The target was UPF0148 protein APE_0207 from Aeropyrum pernix.

Target sequence: MGGEGPGSDDIVKKMAQLMMQGAVMLDKTCPADGLPLFKLKTGDVVCPVHGKVVIVASDEEARDVEVEEIIREVRYRAARNVMKGLEEDNVDTVSKWLGVLETAERILAIRRGSRQGQGSVRGEGRESK

Starting nanobody, numbered sequentially rather than by an antibody scheme: QVQLVESGGGLVQPGGSLRLSCAASGFTFSKAGFNWVRQPPGKGLEWVSGIAIIGDRKTYADSVEGRFTIIRDNDKKMVYLQMTSLKTEDTAVYYCAREQVILLPFRLIVSRVEGQGTQVTVSS

Folding the sequences together gives this model.
């Protein structure tokens, strides 16, 4: 389920904002929706609708990245929920989400150790067109 | 295992025609997108043509519009590039690329696999 953006006018606004922020429109289009892809100053490649695009060279790698991206999202949300618990002075909420955060970090560390054993370079998109 | 095998390249005179073939295996063919990209001598990769993951939407680089046609045959699991009115600047190694996506709420993961290429040489 993607494409939750407000509409085509908002897509145009998102593209304009990316270009105003210095992103470079690429010759490549998003495989999912056909919109132009943009390369940010950070080096990230994004689709205006789908967000950050990760390009990998194999289906096995894609499945590994899928799991890692899900865990990274869990980590992000756990950190935000810790902050919400602090704002409410709710120690139980803080404690529960700190536990989730620790688990997510541990999983990511384990997976990083396994990939280091294989000697692979991660995270770069492919140069091919 | 995903495999893409290009064939049909060769030597042809300007104005001639060739049809490149890309035999695909190891994935669900009808749910993949395909592109042809080429690498002219001493230059970087250049996108030539694509066919979308969903539907039959076909796109072409300006330099080949009207001369090249991308064709998908789901029954034979083949992708073709029909080339006509060939020019010397079309000389390149041509690669078939297959794309599949995994869609997450805030991320798009694209798995792109390329073949080994087939040489097209246009010269008198």

All structures and binding changes described here were computed predictions, not laboratory measurements.

## Variant 1: position 104

Asparagine in place of Leu104, in the binder's third complementarity-determining region (CDR3), was predicted to strongly disfavor complex formation. The leucine had rested against target Glu66 and Ile70, whereas the mutant could not be placed reliably on the target. A shorter, polar side chain may have been unable to cover that patch. The starting design remained the baseline.

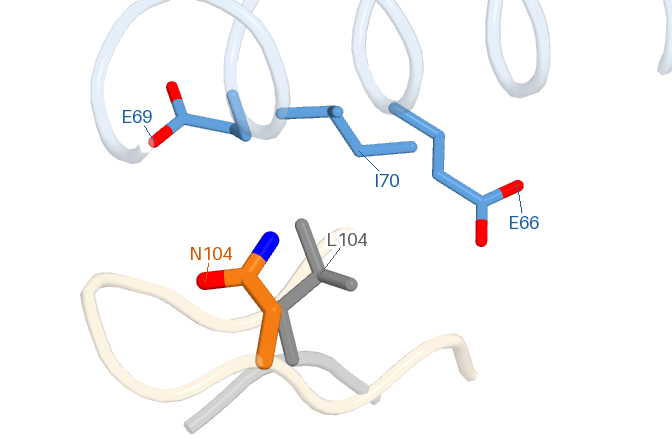
Asparagine in place of Leu104 near target Glu66, Glu69 and Ile70, with the old side chain gray, the new one orange and target residues blue. These views use one predicted model apiece and draw its polar contacts as dashes; only those that persist from model to model count as bonds in the text.

## Variant 2: positions 107 and 108

The form with lysine in place of Arg107 and tryptophan in place of Leu108 performed far worse than the baseline in the prediction. Arg107 had made a salt bridge to target Glu69, while Leu108 had touched target Ala32 and Val53 and paired its backbone with Lys52 and Val54. No trustworthy binding geometry emerged. The bulky tryptophan may have disturbed the strand pairing, but neither mutation was tested alone, and both were dropped.

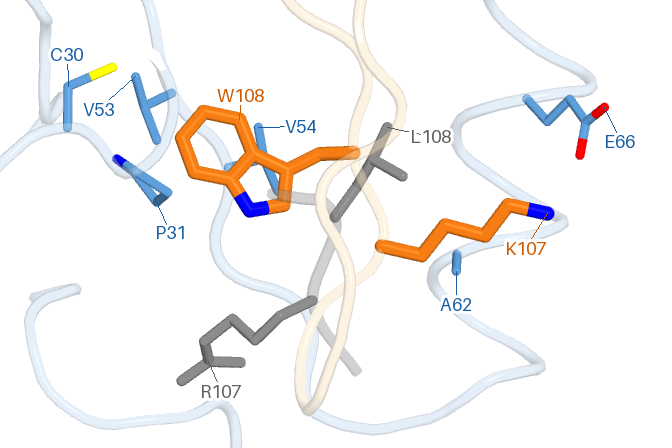
Lysine in place of Arg107 and tryptophan in place of Leu108, with the old binder overlaid on the new pose near target Pro31, Val53, Val54 and Glu66.

## Variant 3: position 106

Glycine in place of Phe106 was modeled next, and it appeared to enhance binding slightly. The ring's contact with target Glu73 gave way to a backbone hydrogen bond with target Lys52. In CDR2, binder Ile54 and Arg57 also gained contacts with target Ala32 and Gly34, respectively. Glycine's flexibility may have let the loop settle along the target strand. This variant became the baseline.

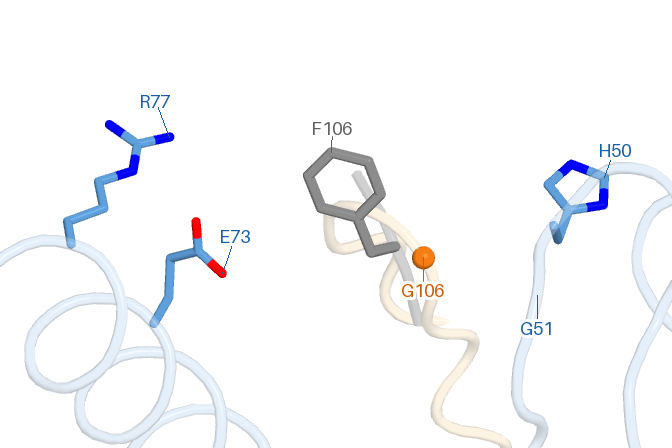
Glycine in place of Phe106, with target His50, Gly51, Glu73 and Arg77.

## Variant 4: position 109

Phenylalanine in place of Ile109 likely disfavored complex formation, as modeled. Isoleucine had fitted against Ala62, Val65 and Glu66 on the target helix; the ring kept Val65 but turned toward the strand's Val54 and Val56. Despite gains elsewhere, binder Arg107, Leu108 and Val110 lost contacts, suggesting that the larger side chain displaced its neighbors. Isoleucine was retained.

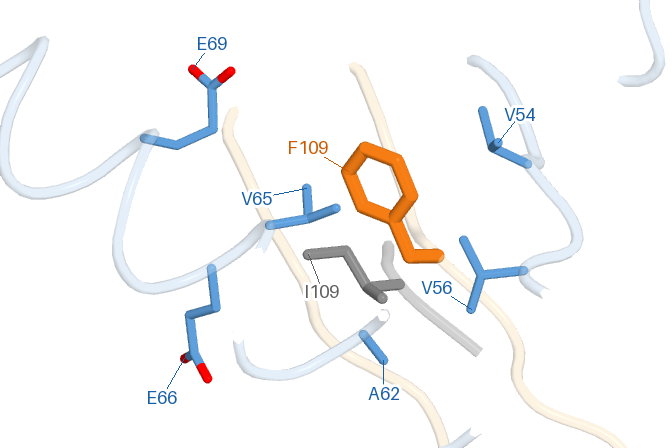
Phenylalanine in place of Ile109, among target Val54, Val56, Ala62, Val65 and Glu66.

## Variant 5: positions 103 and 112

With glutamine in place of Leu103 and leucine in place of Arg112, predicted binding was on a par with the baseline. Glutamine stayed against target His50 and added a hydrogen bond to it. Leucine preserved the backbone bond to target Val56 and reached Ile55 and Lys129. However, binder Ile53 and Ile54 lost their backbone bonds to target Pro31 and Ala32, perhaps canceling the gains. Neither mutation was kept.

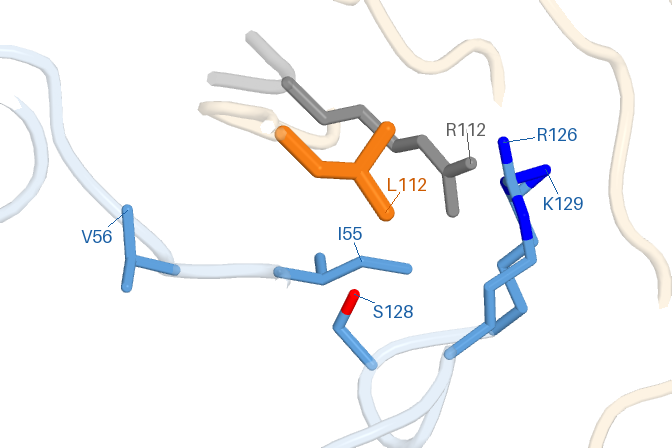
Leucine in place of Arg112, near target Ile55, Val56 and Lys129.

## Variant 6: positions 100 and 107

Arginine in place of Gln100 and leucine in place of Arg107 were modeled together and appeared to enhance binding. Where glutamine had only grazed target Asp59, arginine formed a salt bridge. Leu107 gave up the salt bridge to target Glu69, but removed a positive charge from beside target Lys52 and nestled against Lys52, Val54 and Glu69. Either change could have outweighed the accompanying loss of backbone bonds from binder Ile53 and Ile54. Both entered the baseline.

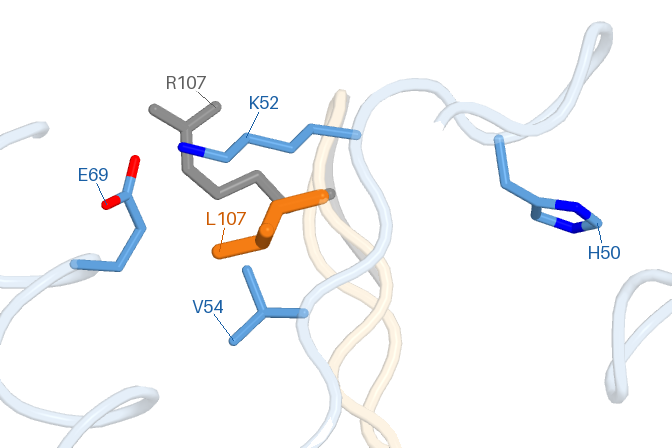
Leucine in place of Arg107, with target His50, Lys52, Val54 and Glu69.

## Variant 7: positions 30, 33 and 103

Arginine in place of Ser30, alanine in place of Gly33 and isoleucine in place of Leu103 were together predicted to favor complex formation. In CDR1, position 30 made no consistent contact before or after, while alanine's methyl group reached target Pro31, which glycine had not. Position 103 still lay against target His50. Binder Trp47 also gained contacts with target Asp27 and Lys28, and binder Ala52 with target Asp33. A closer fit to this target loop was a plausible cause, though no single mutation could be credited. All three were carried forward.

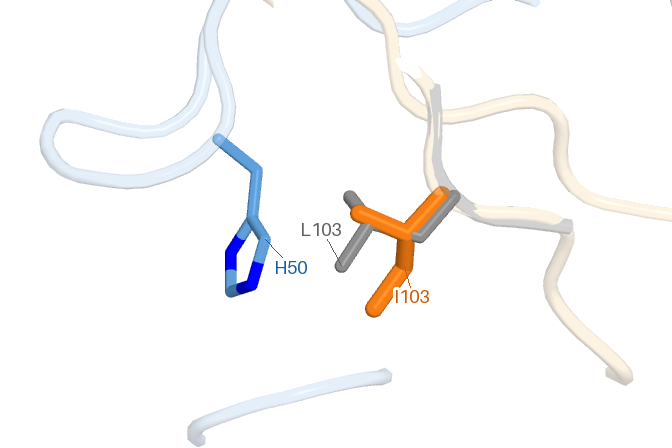
Isoleucine in place of Leu103, beside target His50.

## Variant 8: position 107

Against the target, the form with isoleucine in place of Leu107 was computed to perform much like the baseline. It kept the backbone bond to target His50 and the packing against Val54 and Glu69, though not Lys52. The site seemed to accept either aliphatic shape, and leucine stayed.

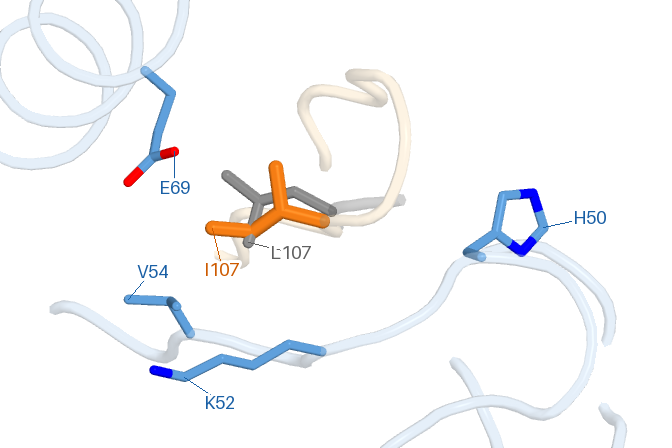
Isoleucine in place of Leu107, with target His50, Lys52, Val54 and Glu69.

## Variant 9: position 59

When arginine in place of Thr59 was modeled, binding appeared essentially unaffected. This position at the edge of CDR2 still touched target Thr29 but no longer hydrogen-bonded to it. That bond may have mattered little, or new framework contacts with target Arg122 and Arg126 may have compensated. The baseline was unchanged.

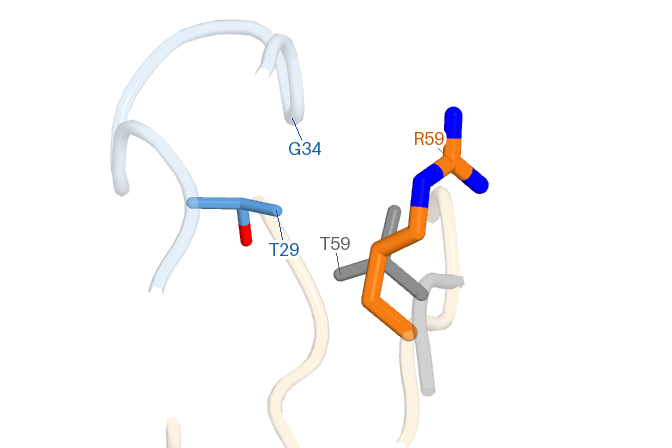
Arginine in place of Thr59, near target Thr29 and Gly34.

## Variant 10: position 57

Leucine in place of Arg57 was predicted to disfavor complex formation sharply. Arginine had hydrogen-bonded to the backbone of target Asp33 and lain against Gly34. Leucine, whose side chain cannot donate such a bond, found no lasting contact. Binder Ala33 and Trp47 also lost their hold on the same target loop, suggesting that Arg57 anchored a wider patch. The mutation was discarded.

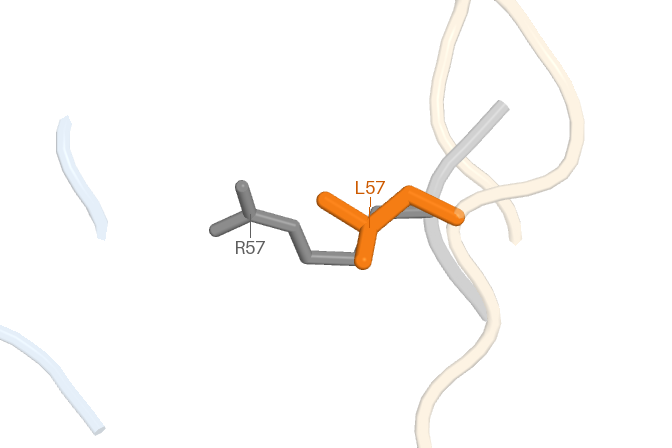
Leucine in place of Arg57, with the old binder overlaid on the new pose and no target residue near enough to draw.

## Variant 11: position 100

The form with glutamate in place of Arg100 performed about as well as the baseline in the prediction. By this stage the arginine only brushed target Asp59, and glutamate put a like charge near that residue. Tolerance of this reversal suggested that the earlier salt bridge was not essential here. Arginine remained.

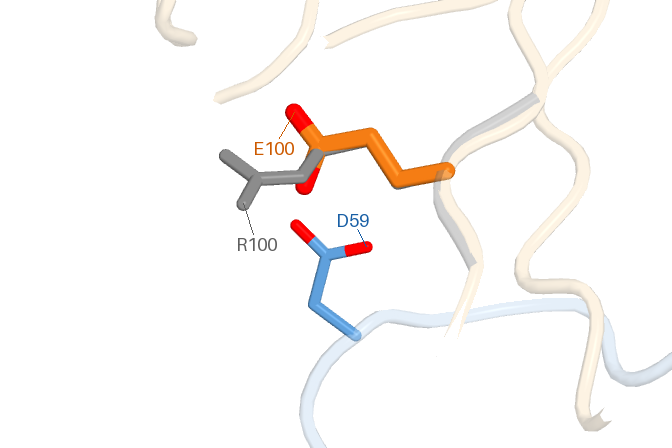
Glutamate in place of Arg100, beside target Asp59.

## Variant 12: positions 53, 103 and 112

Valine in place of Ile53, arginine in place of Ile103 and aspartate in place of Arg112 were modeled jointly and appeared to impair binding severely. The binder shifted on the target: position 53 lost its backbone bond to target Pro31, and Arg103 only skimmed target His50. Asp112 kept the backbone bond to target Val56 but traded packing on Ile55 for a salt bridge to Arg126. Binder Ala33 and Trp47 lost their contacts with the target loop as well. This variant alone could not separate the causes, and it was set aside.

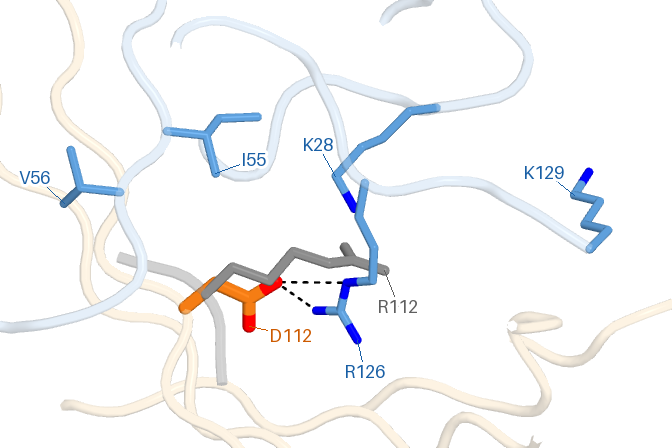
Aspartate in place of Arg112, with target Lys28, Ile55, Val56, Arg126 and Lys129.

## Variant 13: position 53

On its own, valine in place of Ile53 likely left complex formation unaffected, according to the prediction. The backbone bond to target Pro31 survived with the smaller side chain. The preceding loss therefore probably involved the mutations at 103 or 112, alone or in combination. The baseline kept isoleucine.

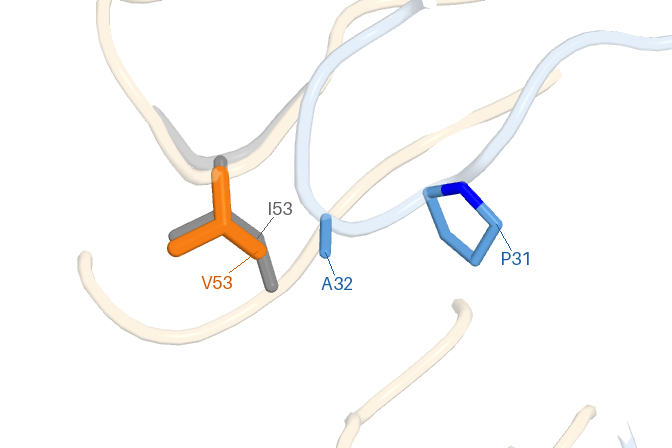
Valine in place of Ile53, near target Pro31 and Ala32.

## Variant 14: positions 53 and 56

The form with valine in place of Ile53 and glycine in place of Asp56 was predicted to roughly match the baseline. Valine again maintained the backbone bond to target Pro31. Neither residue at position 56 engaged the target steadily, which may explain the tolerance. Neither mutation was adopted.

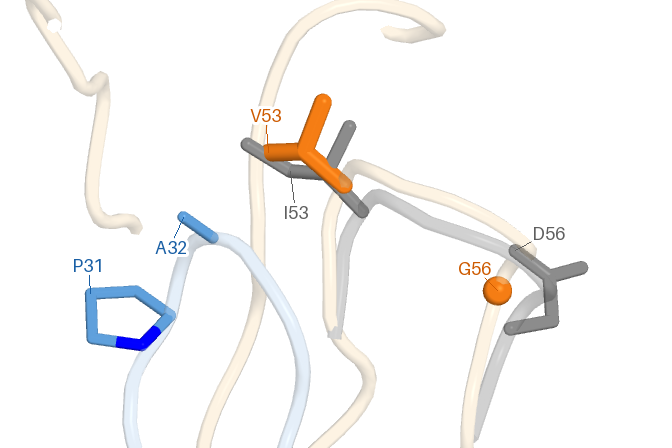
Valine in place of Ile53 and glycine in place of Asp56, with target Pro31 and Ala32.

## Variant 15: positions 52 and 57

Methionine in place of Ala52 and serine in place of Arg57, modeled together, appeared to impair binding greatly. Alanine had touched only target Asp33, whereas methionine spread from Pro31 to Gly34. Serine, however, lost arginine's contacts with target Asp33 and Gly34, and binder Ala33 and Trp47 again disengaged from that loop. The resemblance to variant 10 pointed to the missing arginine, although crowding by methionine could not be excluded. The baseline stood.

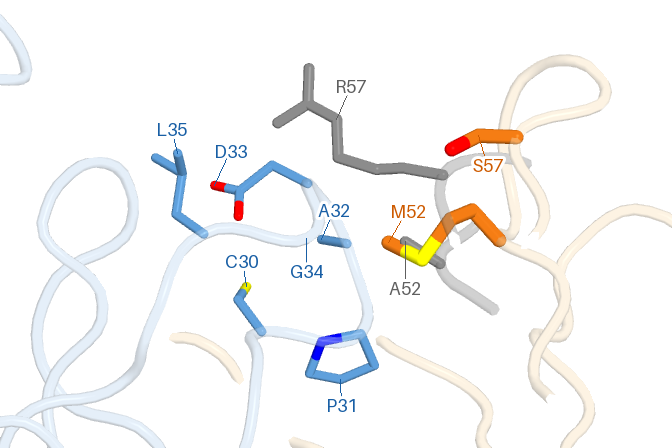
Methionine in place of Ala52 and serine in place of Arg57, along target Cys30 to Leu35.

## The resulting design

The best design was variant 7, predicted to bind far better than the starting nanobody and modeled with a confident interface. Its accumulated mutations gave it Arg30, Ala33, Arg100, Ile103, Gly106 and Leu107.

Final sequence: QVQLVESGGGLVQPGGSLRLSCAASGFTFRKAAFNWVRQPPGKGLEWVSGIAIIGDRKTYADSVEGRFTIIRDNDKKMVYLQMTSLKTEDTAVYYCARERVIILPGLLIVSRVEGQGTQVTVSS

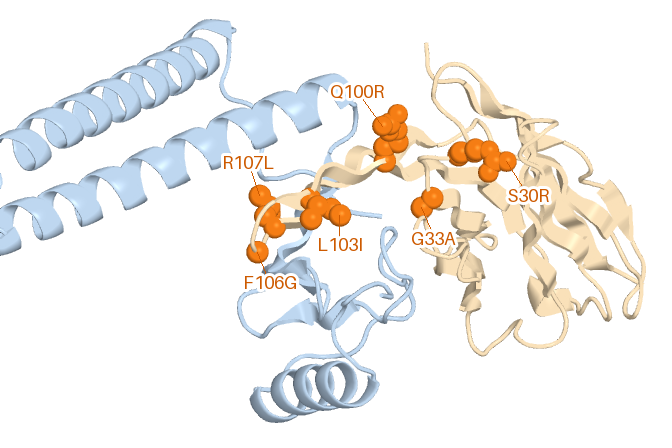
The whole final complex, with the target pale blue, the binder pale orange and side chains that differ from the start as orange spheres.

## What the predictions favored

The predictions favored a CDR3 that paired its backbone with the target strand from His50 to Val56, through binder Gly106, Leu107, Leu108, Val110 and Arg112. Around that pairing they preferred glycine at 106 and medium-sized aliphatic side chains: leucine or isoleucine at 107, and Leu104 and Ile109 against the target helix. Binder Arg98 and Ser111, never varied, supplied polar contacts to target Asp59, while position 100 tolerated either charge.

They also favored a second grip on the target loop from Asp27 to Gly34. There, binder Arg57 provided a long hydrogen-bond donor, accompanied by small Ala33 and Ala52, aromatic Trp47 and backbone bonds from positions 53 and 54.

The changes to avoid were replacing Arg57, a short polar residue at 104 and an aromatic ring at 109. Tryptophan at 108, lysine at 107, arginine at 103, aspartate at 112 and methionine at 52 were suspect only as parts of unfavorable combinations. Added contacts alone did not ensure better predicted binding; the favored design held both the target strand and the loop beside it.